# Mutations in a nanobody against a Vibrio tetratricopeptide repeat protein

The target was a tetratricopeptide repeat protein from Vibrio.

Target sequence: MDNVEFHLAKAVIHYLSEEYADAESIFEKLSSDGNLEGRYHLASMHILSLTSKSSVRKGIELYQSAAESGHVNSQVELGNIYYEDIYRRPNLKKAKHWFARSPHIMINI

Starting nanobody, numbered sequentially rather than by an antibody scheme: QVQLQESGGGLVQAGGSLRLSCAASGSISGYILMTWYRQAPGKQREWVATMSYSGIKEYASSVEGRFTLSRDNAKNTVYLQMNSLKPEDTAVYYCNLLKDNKLYWGQGTQVTVSS

Structure prediction before any mutation:
Amino acid sequence: MDNVEFHLAKAVIHYLSEEYADAESIFEKLSSDGNLEGRYHLASMHILSLTSKSSVRKGIELYQSAAESGHVNSQVELGNIYYEDIYRRPNLKKAKHWFARSPHIMINI
Amino acid sequence: QVQLQESGGGLVQAGGSLRLSCAASGSISGYILMTWYRQAPGKQREWVATMSYSGIKEYASSVEGRFTLSRDNAKNTVYLQMNSLKPEDTAVYYCNLLKDNKLYWGQGTQVTVSS
Repeated sequence: MDNVEFHLAKAVIHYLSEEYADAESIFEKLSSDGNLEGRYHLASMHILSLTSKSSVRKGIELYQSAAESGHVNSQVELGNIYYEDIYRRPNLKKAKHWFARSPHIMINI
Repeated sequence: QVQLQESGGGLVQAGGSLRLSCAASGSISGYILMTWYRQAPGKQREWVATMSYSGIKEYASSVEGRFTLSRDNAKNTVYLQMNSLKPEDTAVYYCNLLKDNKLYWGQGTQVTVSS
């Protein structure tokens, strides 16, 4: 286990313990250092409004940054957001774009 | 099916020492982290220290230099050596174990540091 994996797991403990500010702080550090898994988790916390710093717009920006760098789960989450109209009108073109870029998700929609 | 049992708590004077133990049993193969938390009356639970299965250790700044993690792999036990204890270290100390994205908690052990 390397240092990045250790801190990801520690943030997960905080998250599962509902200590969201502590989890957010760790994920922010990881995201700022370029870790895509940390950025994905930070984006998810923004979308779920788990802290006072949460913002749907920032969550989408973080997902998009990670997805553009090839992070598969971020690509899936962006596709879901644009398909389901969770926070805005459906955008099927953007949803199809991100689903199509995930090699592990969906061939037939 | 993971069971954790803490022990080693008690009453000690300020400046004293205690060693806490967290013994893990059951389906613990593949665990990621074992962690100590503490909770004082009327306060939020506070992270204290974490040890990975690979031996990486990290401590809260409030205890660094005073508390030391160690383990005995034959006994599946993690130890928290607490030195230079202060009244603000008074709390129930909990151990947990992270496996398969689940946390397993012990029942806690009381540590009381008197002035």

All structures and binding effects described here, however plausible, were computed and not measured.

## Trial 1: T35V

Binder Thr35, in CDR1, only grazed target Ile13. Basically, T35V pushed predicted binding far below that of the starting design, which remained the baseline. The variant could not be placed reliably on the target. Valine is about the size of threonine but lacks its hydroxyl, so that group may have supported the nanobody's local structure.

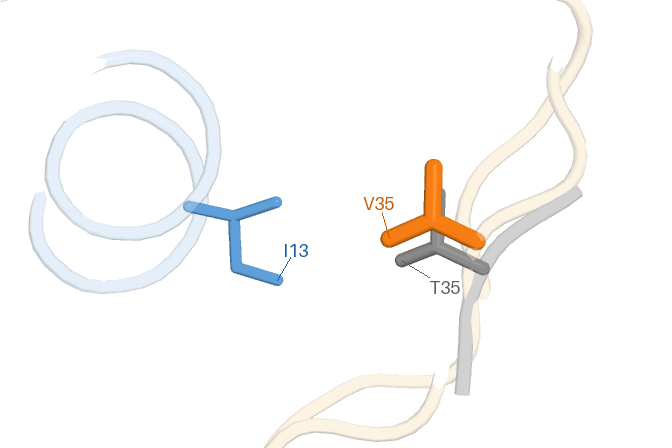
T35V beside target Ile13, with the old side chain in gray, the new one in orange and the target's residues in blue. Dashes in these pictures mark polar contacts in a single prediction; the text follows the consensus of the predictions, so the two can differ.

## Trial 2: S54D/I56L

In the binder's CDR2, Ser54 brushed target Met1, while Ile56 rested against target Met1 and Phe6. The S54D/I56L variant looked, in the model, like a far better binder than the baseline, and replaced it. Asp54 lay against target Met1 and hydrogen-bonded to its backbone, and Leu56 kept isoleucine's partners. A better anchor on the target's N-terminus or a better hydrophobic fit could have explained the gain, but the two mutations were not separated.

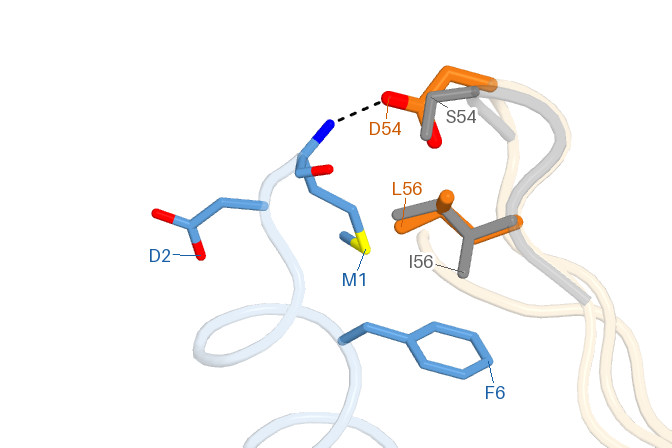
S54D and I56L with target Met1, Asp2 and Phe6.

## Trial 3: D54E

Binder Asp54 held target Met1 through packing and a backbone hydrogen bond. In this binder, D54E was predicted to reduce binding, so aspartate stayed. Glu54 still touched Met1 but without the hydrogen bond. Binder Tyr53 also lost target Met1, while binder Glu58 gained packing against target His7. With the charge unchanged, the extra methylene probably fitted less well beside the end of the target chain.

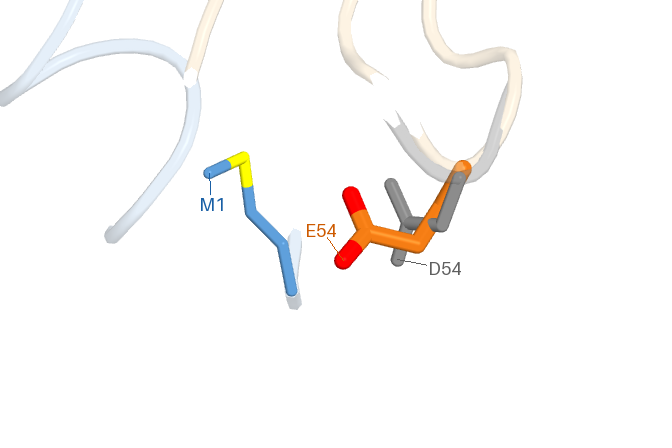
D54E beside target Met1.

## Trial 4: S52G/L98N

Binder Ser52 in CDR2 touched target Met1 and Phe6, and Leu98 in CDR3 covered target Ala9, Val12 and Ile13. For the S52G/L98N variant, predicted affinity fell sharply relative to the baseline, and neither mutation was kept. No dependable bound structure emerged. A polar amide would be a poor match for that hydrophobic helix face, and glycine may have loosened CDR2; either could have been responsible.

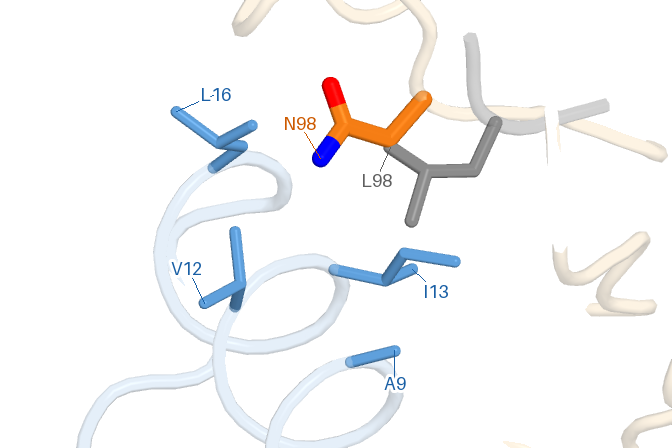
L98N with target Ala9, Val12, Ile13 and Leu16.

## Trial 5: K57Y/L103W

Binder Lys57 in CDR2 hardly reached target Phe6, whereas Leu103 in CDR3 sat against target Ile13 and Leu16. The K57Y/L103W variant showed much poorer predicted binding and was dropped. Its position on the target was too uncertain to assign contacts. The indole may have been too bulky for the space leucine occupied, although an effect of Tyr57 could not be excluded.

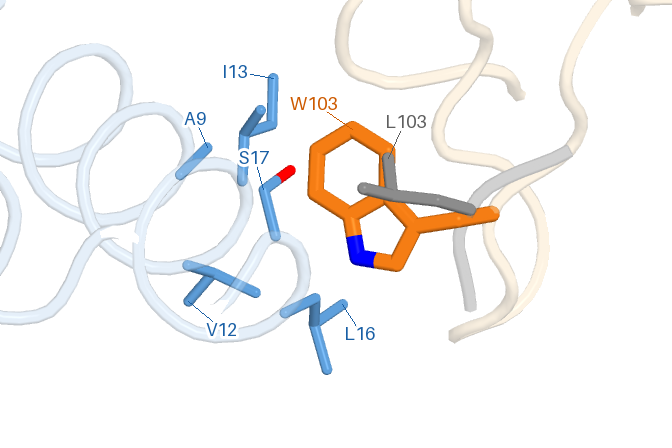
L103W, overlaid on the baseline's pose, with target Ala9, Val12, Ile13, Leu16 and Ser17.

## Trial 6: N101E/L103Y

In the binder's CDR3, Asn101 skimmed target Val12 and Leu16, and Leu103 contacted target Ile13 and Leu16. Per the model, binding after N101E/L103Y moved steeply downward, leaving the baseline in place. Again there was no convincing complex. A second loss with an aromatic at position 103 suggested limited room there, but the new charge near hydrophobic target residues was also a plausible cause.

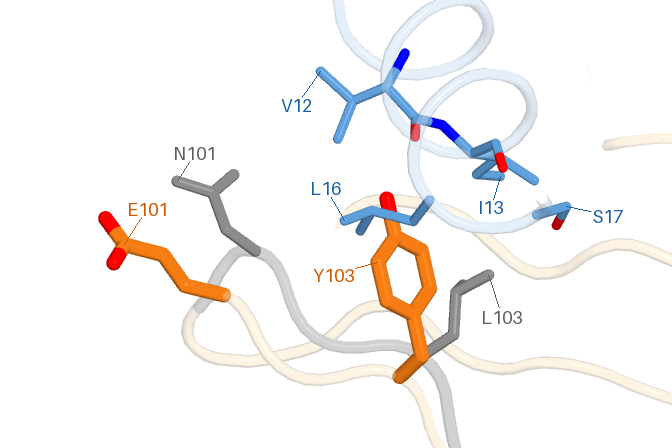
N101E and L103Y, overlaid on the baseline's pose, with target Val12, Ile13, Leu16 and Ser17.

## Trial 7: E58D

Binder Glu58 in CDR2 lay against target Phe6 and Lys10, with a hydrogen bond to target His7 and a salt bridge to Lys10. Basically, E58D pushed predicted binding upward, and it joined the baseline. Asp58 kept the Phe6 contact and the salt bridge but gave up the rest. Elsewhere, binder Tyr37 gained packing and a hydrogen bond with target Ser17, while binder Leu98 and Leu103 lost target Ala9 and Ile13, respectively. The shorter acid may have let the nanobody settle differently while preserving the charge pair.

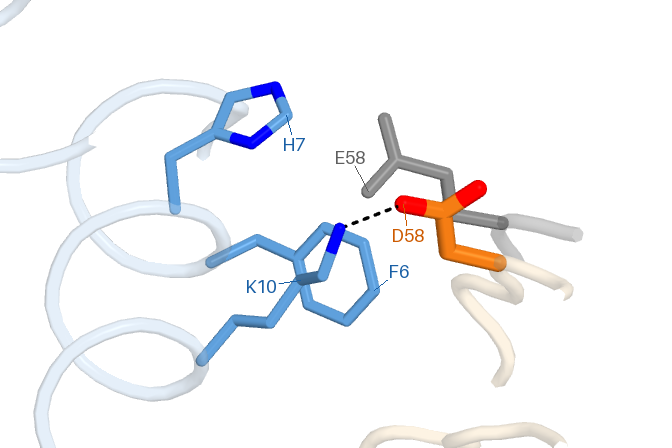
E58D with target Phe6, His7 and Lys10.

## Trial 8: L56K

Binder Leu56 leaned on target Met1 and Phe6. The modelled L56K variant looked like neither a better nor a worse binder than the baseline, so leucine stayed. Lys56 kept both contacts, reached target Asp2 and hydrogen-bonded to target Asn3. Its methylene chain probably stood in for leucine, while the added polar contacts may only have repaid the cost of displacing water.

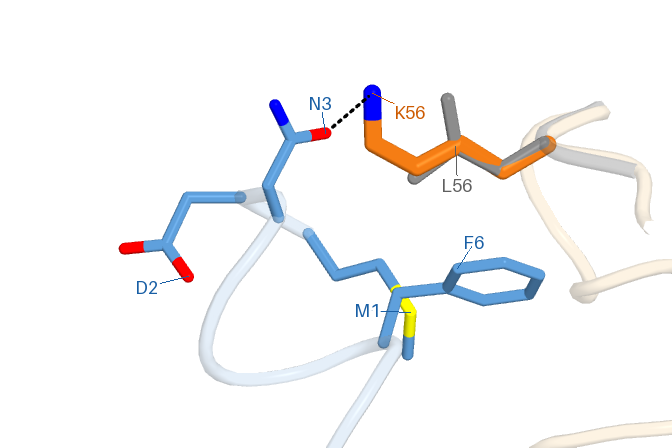
L56K with target Met1, Asp2, Asn3 and Phe6.

## Trial 9: T50V

Binder Thr50 in CDR2 sat against the ring of target Phe6. In this binder, T50V did not appreciably alter predicted binding and was not adopted. Val50 kept Phe6 and also touched target Lys10. A small branched shape seemed to be enough here, with or without a hydroxyl, in contrast to the same swap at position 35.

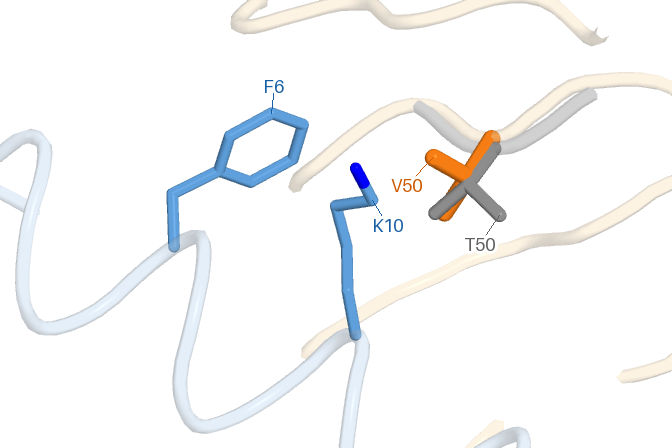
T50V with target Phe6 and Lys10.

## Trial 10: L33A

Binder Leu33 in CDR1 contacted target Phe6, Ala9 and Ile13. For the L33A variant, computed affinity rose, and it became the baseline. Ala33 made only a glancing contact with target Ile13. Binder Leu103 gained target Ser17, and binder Trp47 lost target Lys10. The contacts alone did not explain the improvement; possibly leucine had crowded the helix and alanine let it sit more comfortably.

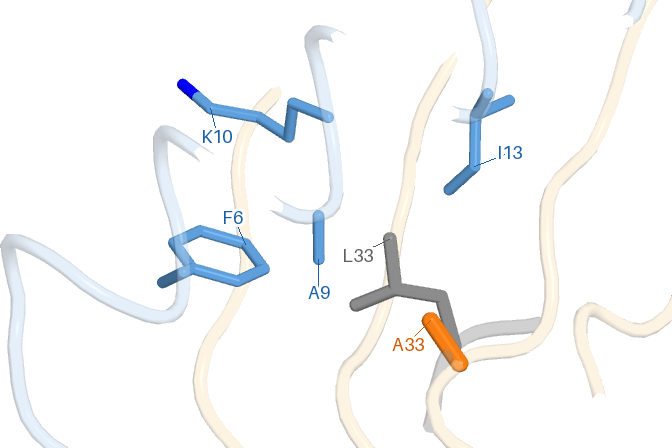
L33A with target Phe6, Ala9, Lys10 and Ile13.

## Trial 11: D54R

Binder Asp54 still touched target Met1 and hydrogen-bonded to its backbone. The D54R variant showed poorer predicted binding and was set aside. Arg54 left Met1 and only brushed target Glu5. Binder Ser52 and Tyr53 also lost target Met1, and binder Leu103 lost target Ser17. The long, positive side chain probably disturbed the fit of CDR2 around the target's N-terminus.

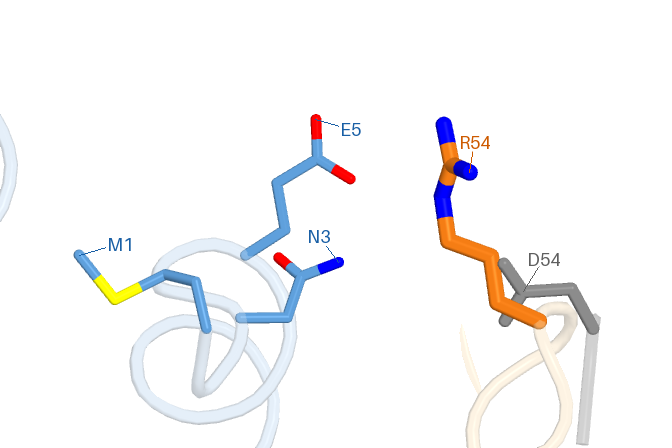
D54R with target Met1, Asn3 and Glu5.

## Trial 12: L56W/N96D

Binder Leu56 covered target Met1 and Phe6, while Asn96 in CDR3 scarcely met target Ser17. Per the model, binding after L56W/N96D moved far below the baseline, and both mutations were discarded. The variant had no well-defined placement on the target. Tryptophan may have crowded the target's N-terminal patch, or aspartate may have put an unpaired charge near the interface.

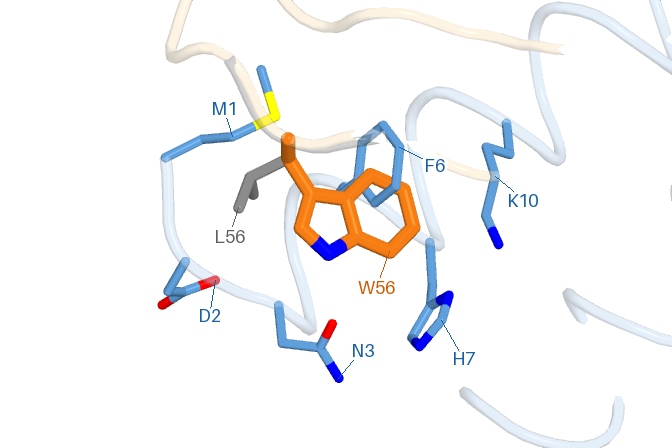
L56W, overlaid on the baseline's pose, with target Met1, Asp2, Asn3, Phe6, His7 and Lys10.

## Trial 13: Y53N

Binder Tyr53 in CDR2 rested on target Met1. Basically, Y53N pushed predicted binding in neither direction, and tyrosine was retained. Asn53 only grazed Met1, while binder Asp58 gained packing against target Lys10 and binder Leu103 lost target Ser17. The aromatic contact with Met1 therefore appeared to contribute little.

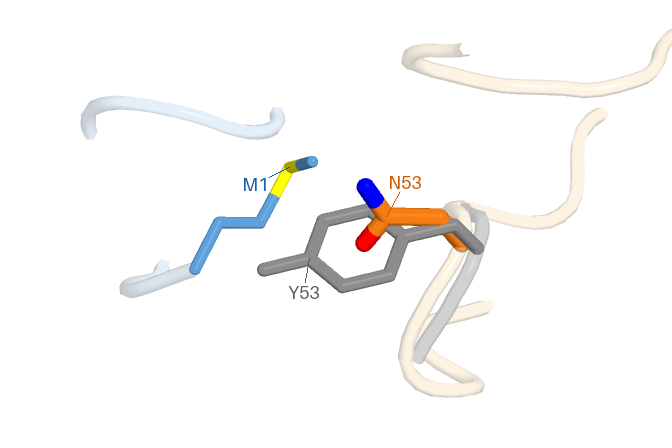
Y53N beside target Met1.

## Trial 14: N96G

Binder Asn96 made marginal contact with target Ser17. The N96G variant looked, by prediction, about as good a binder as the baseline, which was kept. Gly96 had no consistent target contact. Binder Leu98 and Leu103 regained target Ala9 and Ile13, respectively, while target Ser17 lost its contact with Leu103 and its backbone hydrogen bond from binder Arg45. These shifts may have cancelled out, and the asparagine side chain seemed dispensable.

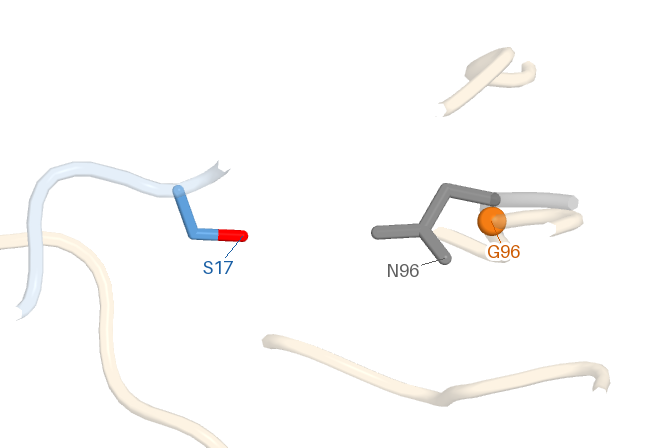
N96G beside target Ser17.

## Trial 15: D54N/L98I

Binder Asp54 touched target Met1 and bonded to its backbone, and binder Leu98 lay on target Val12 and Ile13. In this binder, D54N/L98I greatly reduced predicted binding, so the baseline stood. Both new residues kept their predecessors' contacts. Binder Tyr53 added a hydrogen bond to the target Met1 backbone, and target Ile13 gained binder Leu103 but lost binder Thr35. Such modest shifts did not account for so large a drop, though isoleucine's branch near the backbone may have strained the local packing.

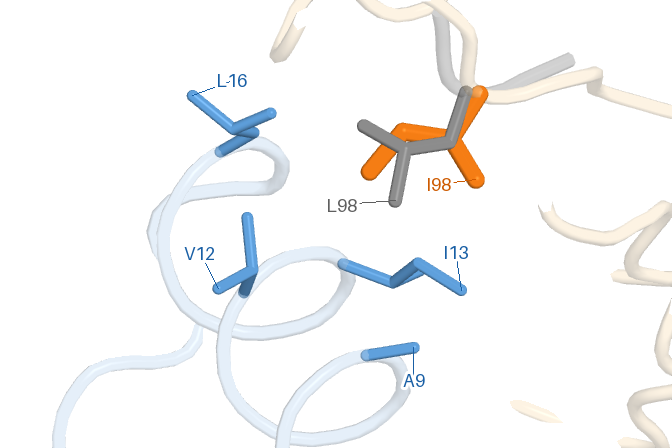
L98I with target Ala9, Val12, Ile13 and Leu16.

## Trial 16: D54T/L56M

Binder Asp54 and Leu56 both contacted target Met1, with Leu56 also reaching target Phe6. For the D54T/L56M variant, predicted affinity stayed about level with the baseline, and the pair was not carried forward. Thr54 touched Met1 without the hydrogen bond, while Met56 spread across target Met1, Asp2, Asn3 and Phe6. Either both mutations were tolerated, or methionine's wider reach offset a loss at position 54.

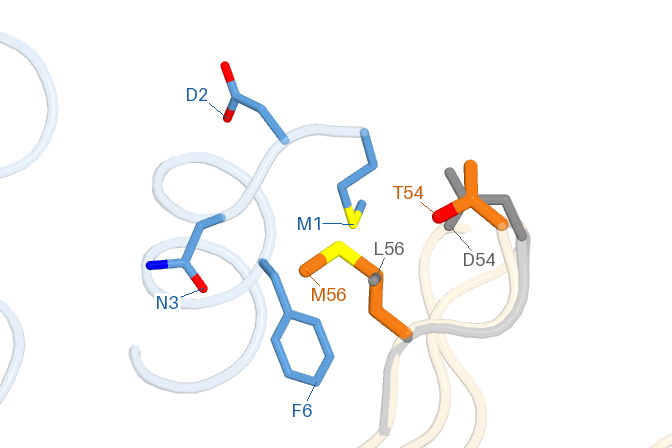
D54T and L56M with target Met1, Asp2, Asn3 and Phe6.

## Trial 17: D54E

Binder Asp54, with its packing and backbone hydrogen bond to target Met1, was again changed to glutamate, now alongside E58D and L33A. The D54E variant showed poorer predicted binding and was not kept. This time Glu54 preserved both interactions, so a missing hydrogen bond could not explain both results. Binder Tyr53 again lost target Met1, but Y53N had suggested that this contact mattered little. Excess side-chain length remained the likeliest cause.

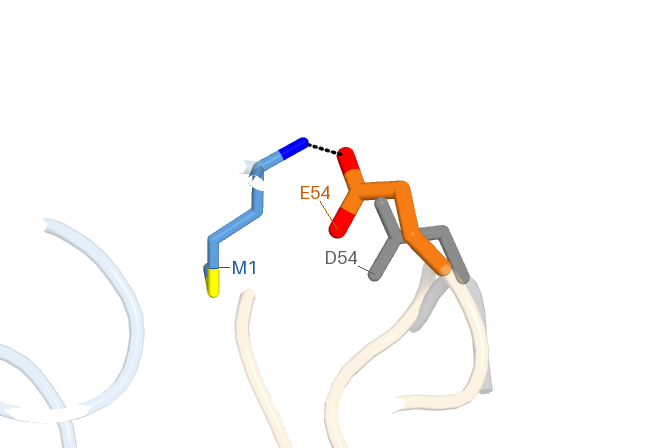
D54E with target Met1.

## Trial 18: D54N

Binder Asp54, resting on target Met1 and bonded to its backbone, was replaced by its neutral amide counterpart. Per the model, binding after D54N moved neither up nor down appreciably, and the baseline was unchanged. Asn54 kept the hydrogen bond but not the packing, and binder Tyr53 gained its own bond to the target Met1 backbone. Negative charge thus seemed unnecessary at position 54. The result also pointed to L98I, alone or in combination, as the source of the large loss with D54N/L98I.

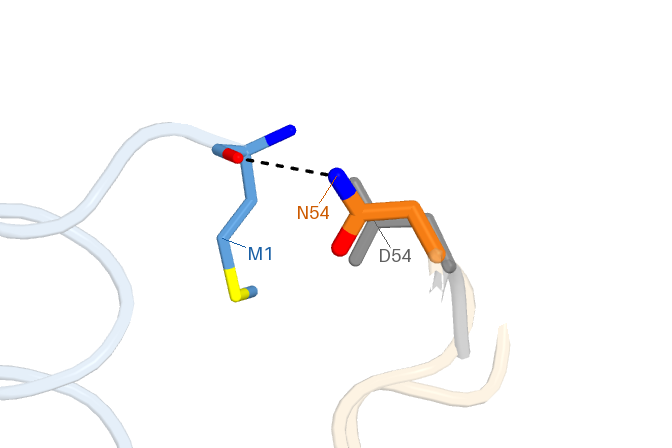
D54N beside target Met1.

## The resulting design

The best design carried L33A/S54D/I56L/E58D. It was predicted to bind far better than the starting nanobody, and its interface was modelled with confidence.

Final sequence: QVQLQESGGGLVQAGGSLRLSCAASGSISGYIAMTWYRQAPGKQREWVATMSYDGLKDYASSVEGRFTLSRDNAKNTVYLQMNSLKPEDTAVYYCNLLKDNKLYWGQGTQVTVSS

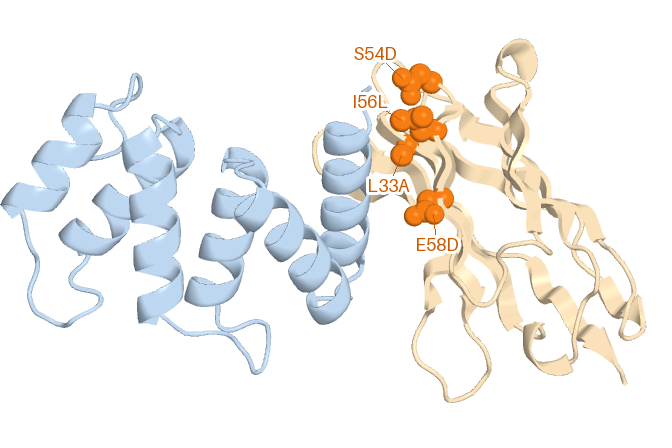
The whole final complex, with the target in pale blue, the binder in pale orange and the side chains that differ from the start as orange spheres.

## What this target wanted from a binder

The predictions favored a CDR2 fitted closely around target Met1 and Phe6. Binder position 54 did best with a short polar residue, aspartate or asparagine, each of which reached the Met1 backbone. Position 56 suited leucine and accepted lysine, as well as methionine when paired with Thr54, while position 50 took threonine or valine. At position 58, aspartate was preferred to glutamate as the partner for target Lys10.

Further along the helix, the predictions favored a small alanine at binder position 33, Thr35 against target Ile13, Leu98 against target Val12 and Ile13, and Leu103 against target Leu16 and Ser17. The binder's framework also took part, though it was never varied: Tyr37 hydrogen-bonded to target Ser17 and Glu19, Arg45 bonded to the Ser17 backbone, and Trp47 lay against target His14.

The clearest changes to avoid were long charged residues at binder position 54, valine at 35 and probably isoleucine at 98. Aromatics at 103, tryptophan at 56, glycine at 52 and asparagine at 98 were suspect too, although each was seen only in a double mutant. Overall, predicted binding seemed to depend more on side-chain length and shape than on adding contacts.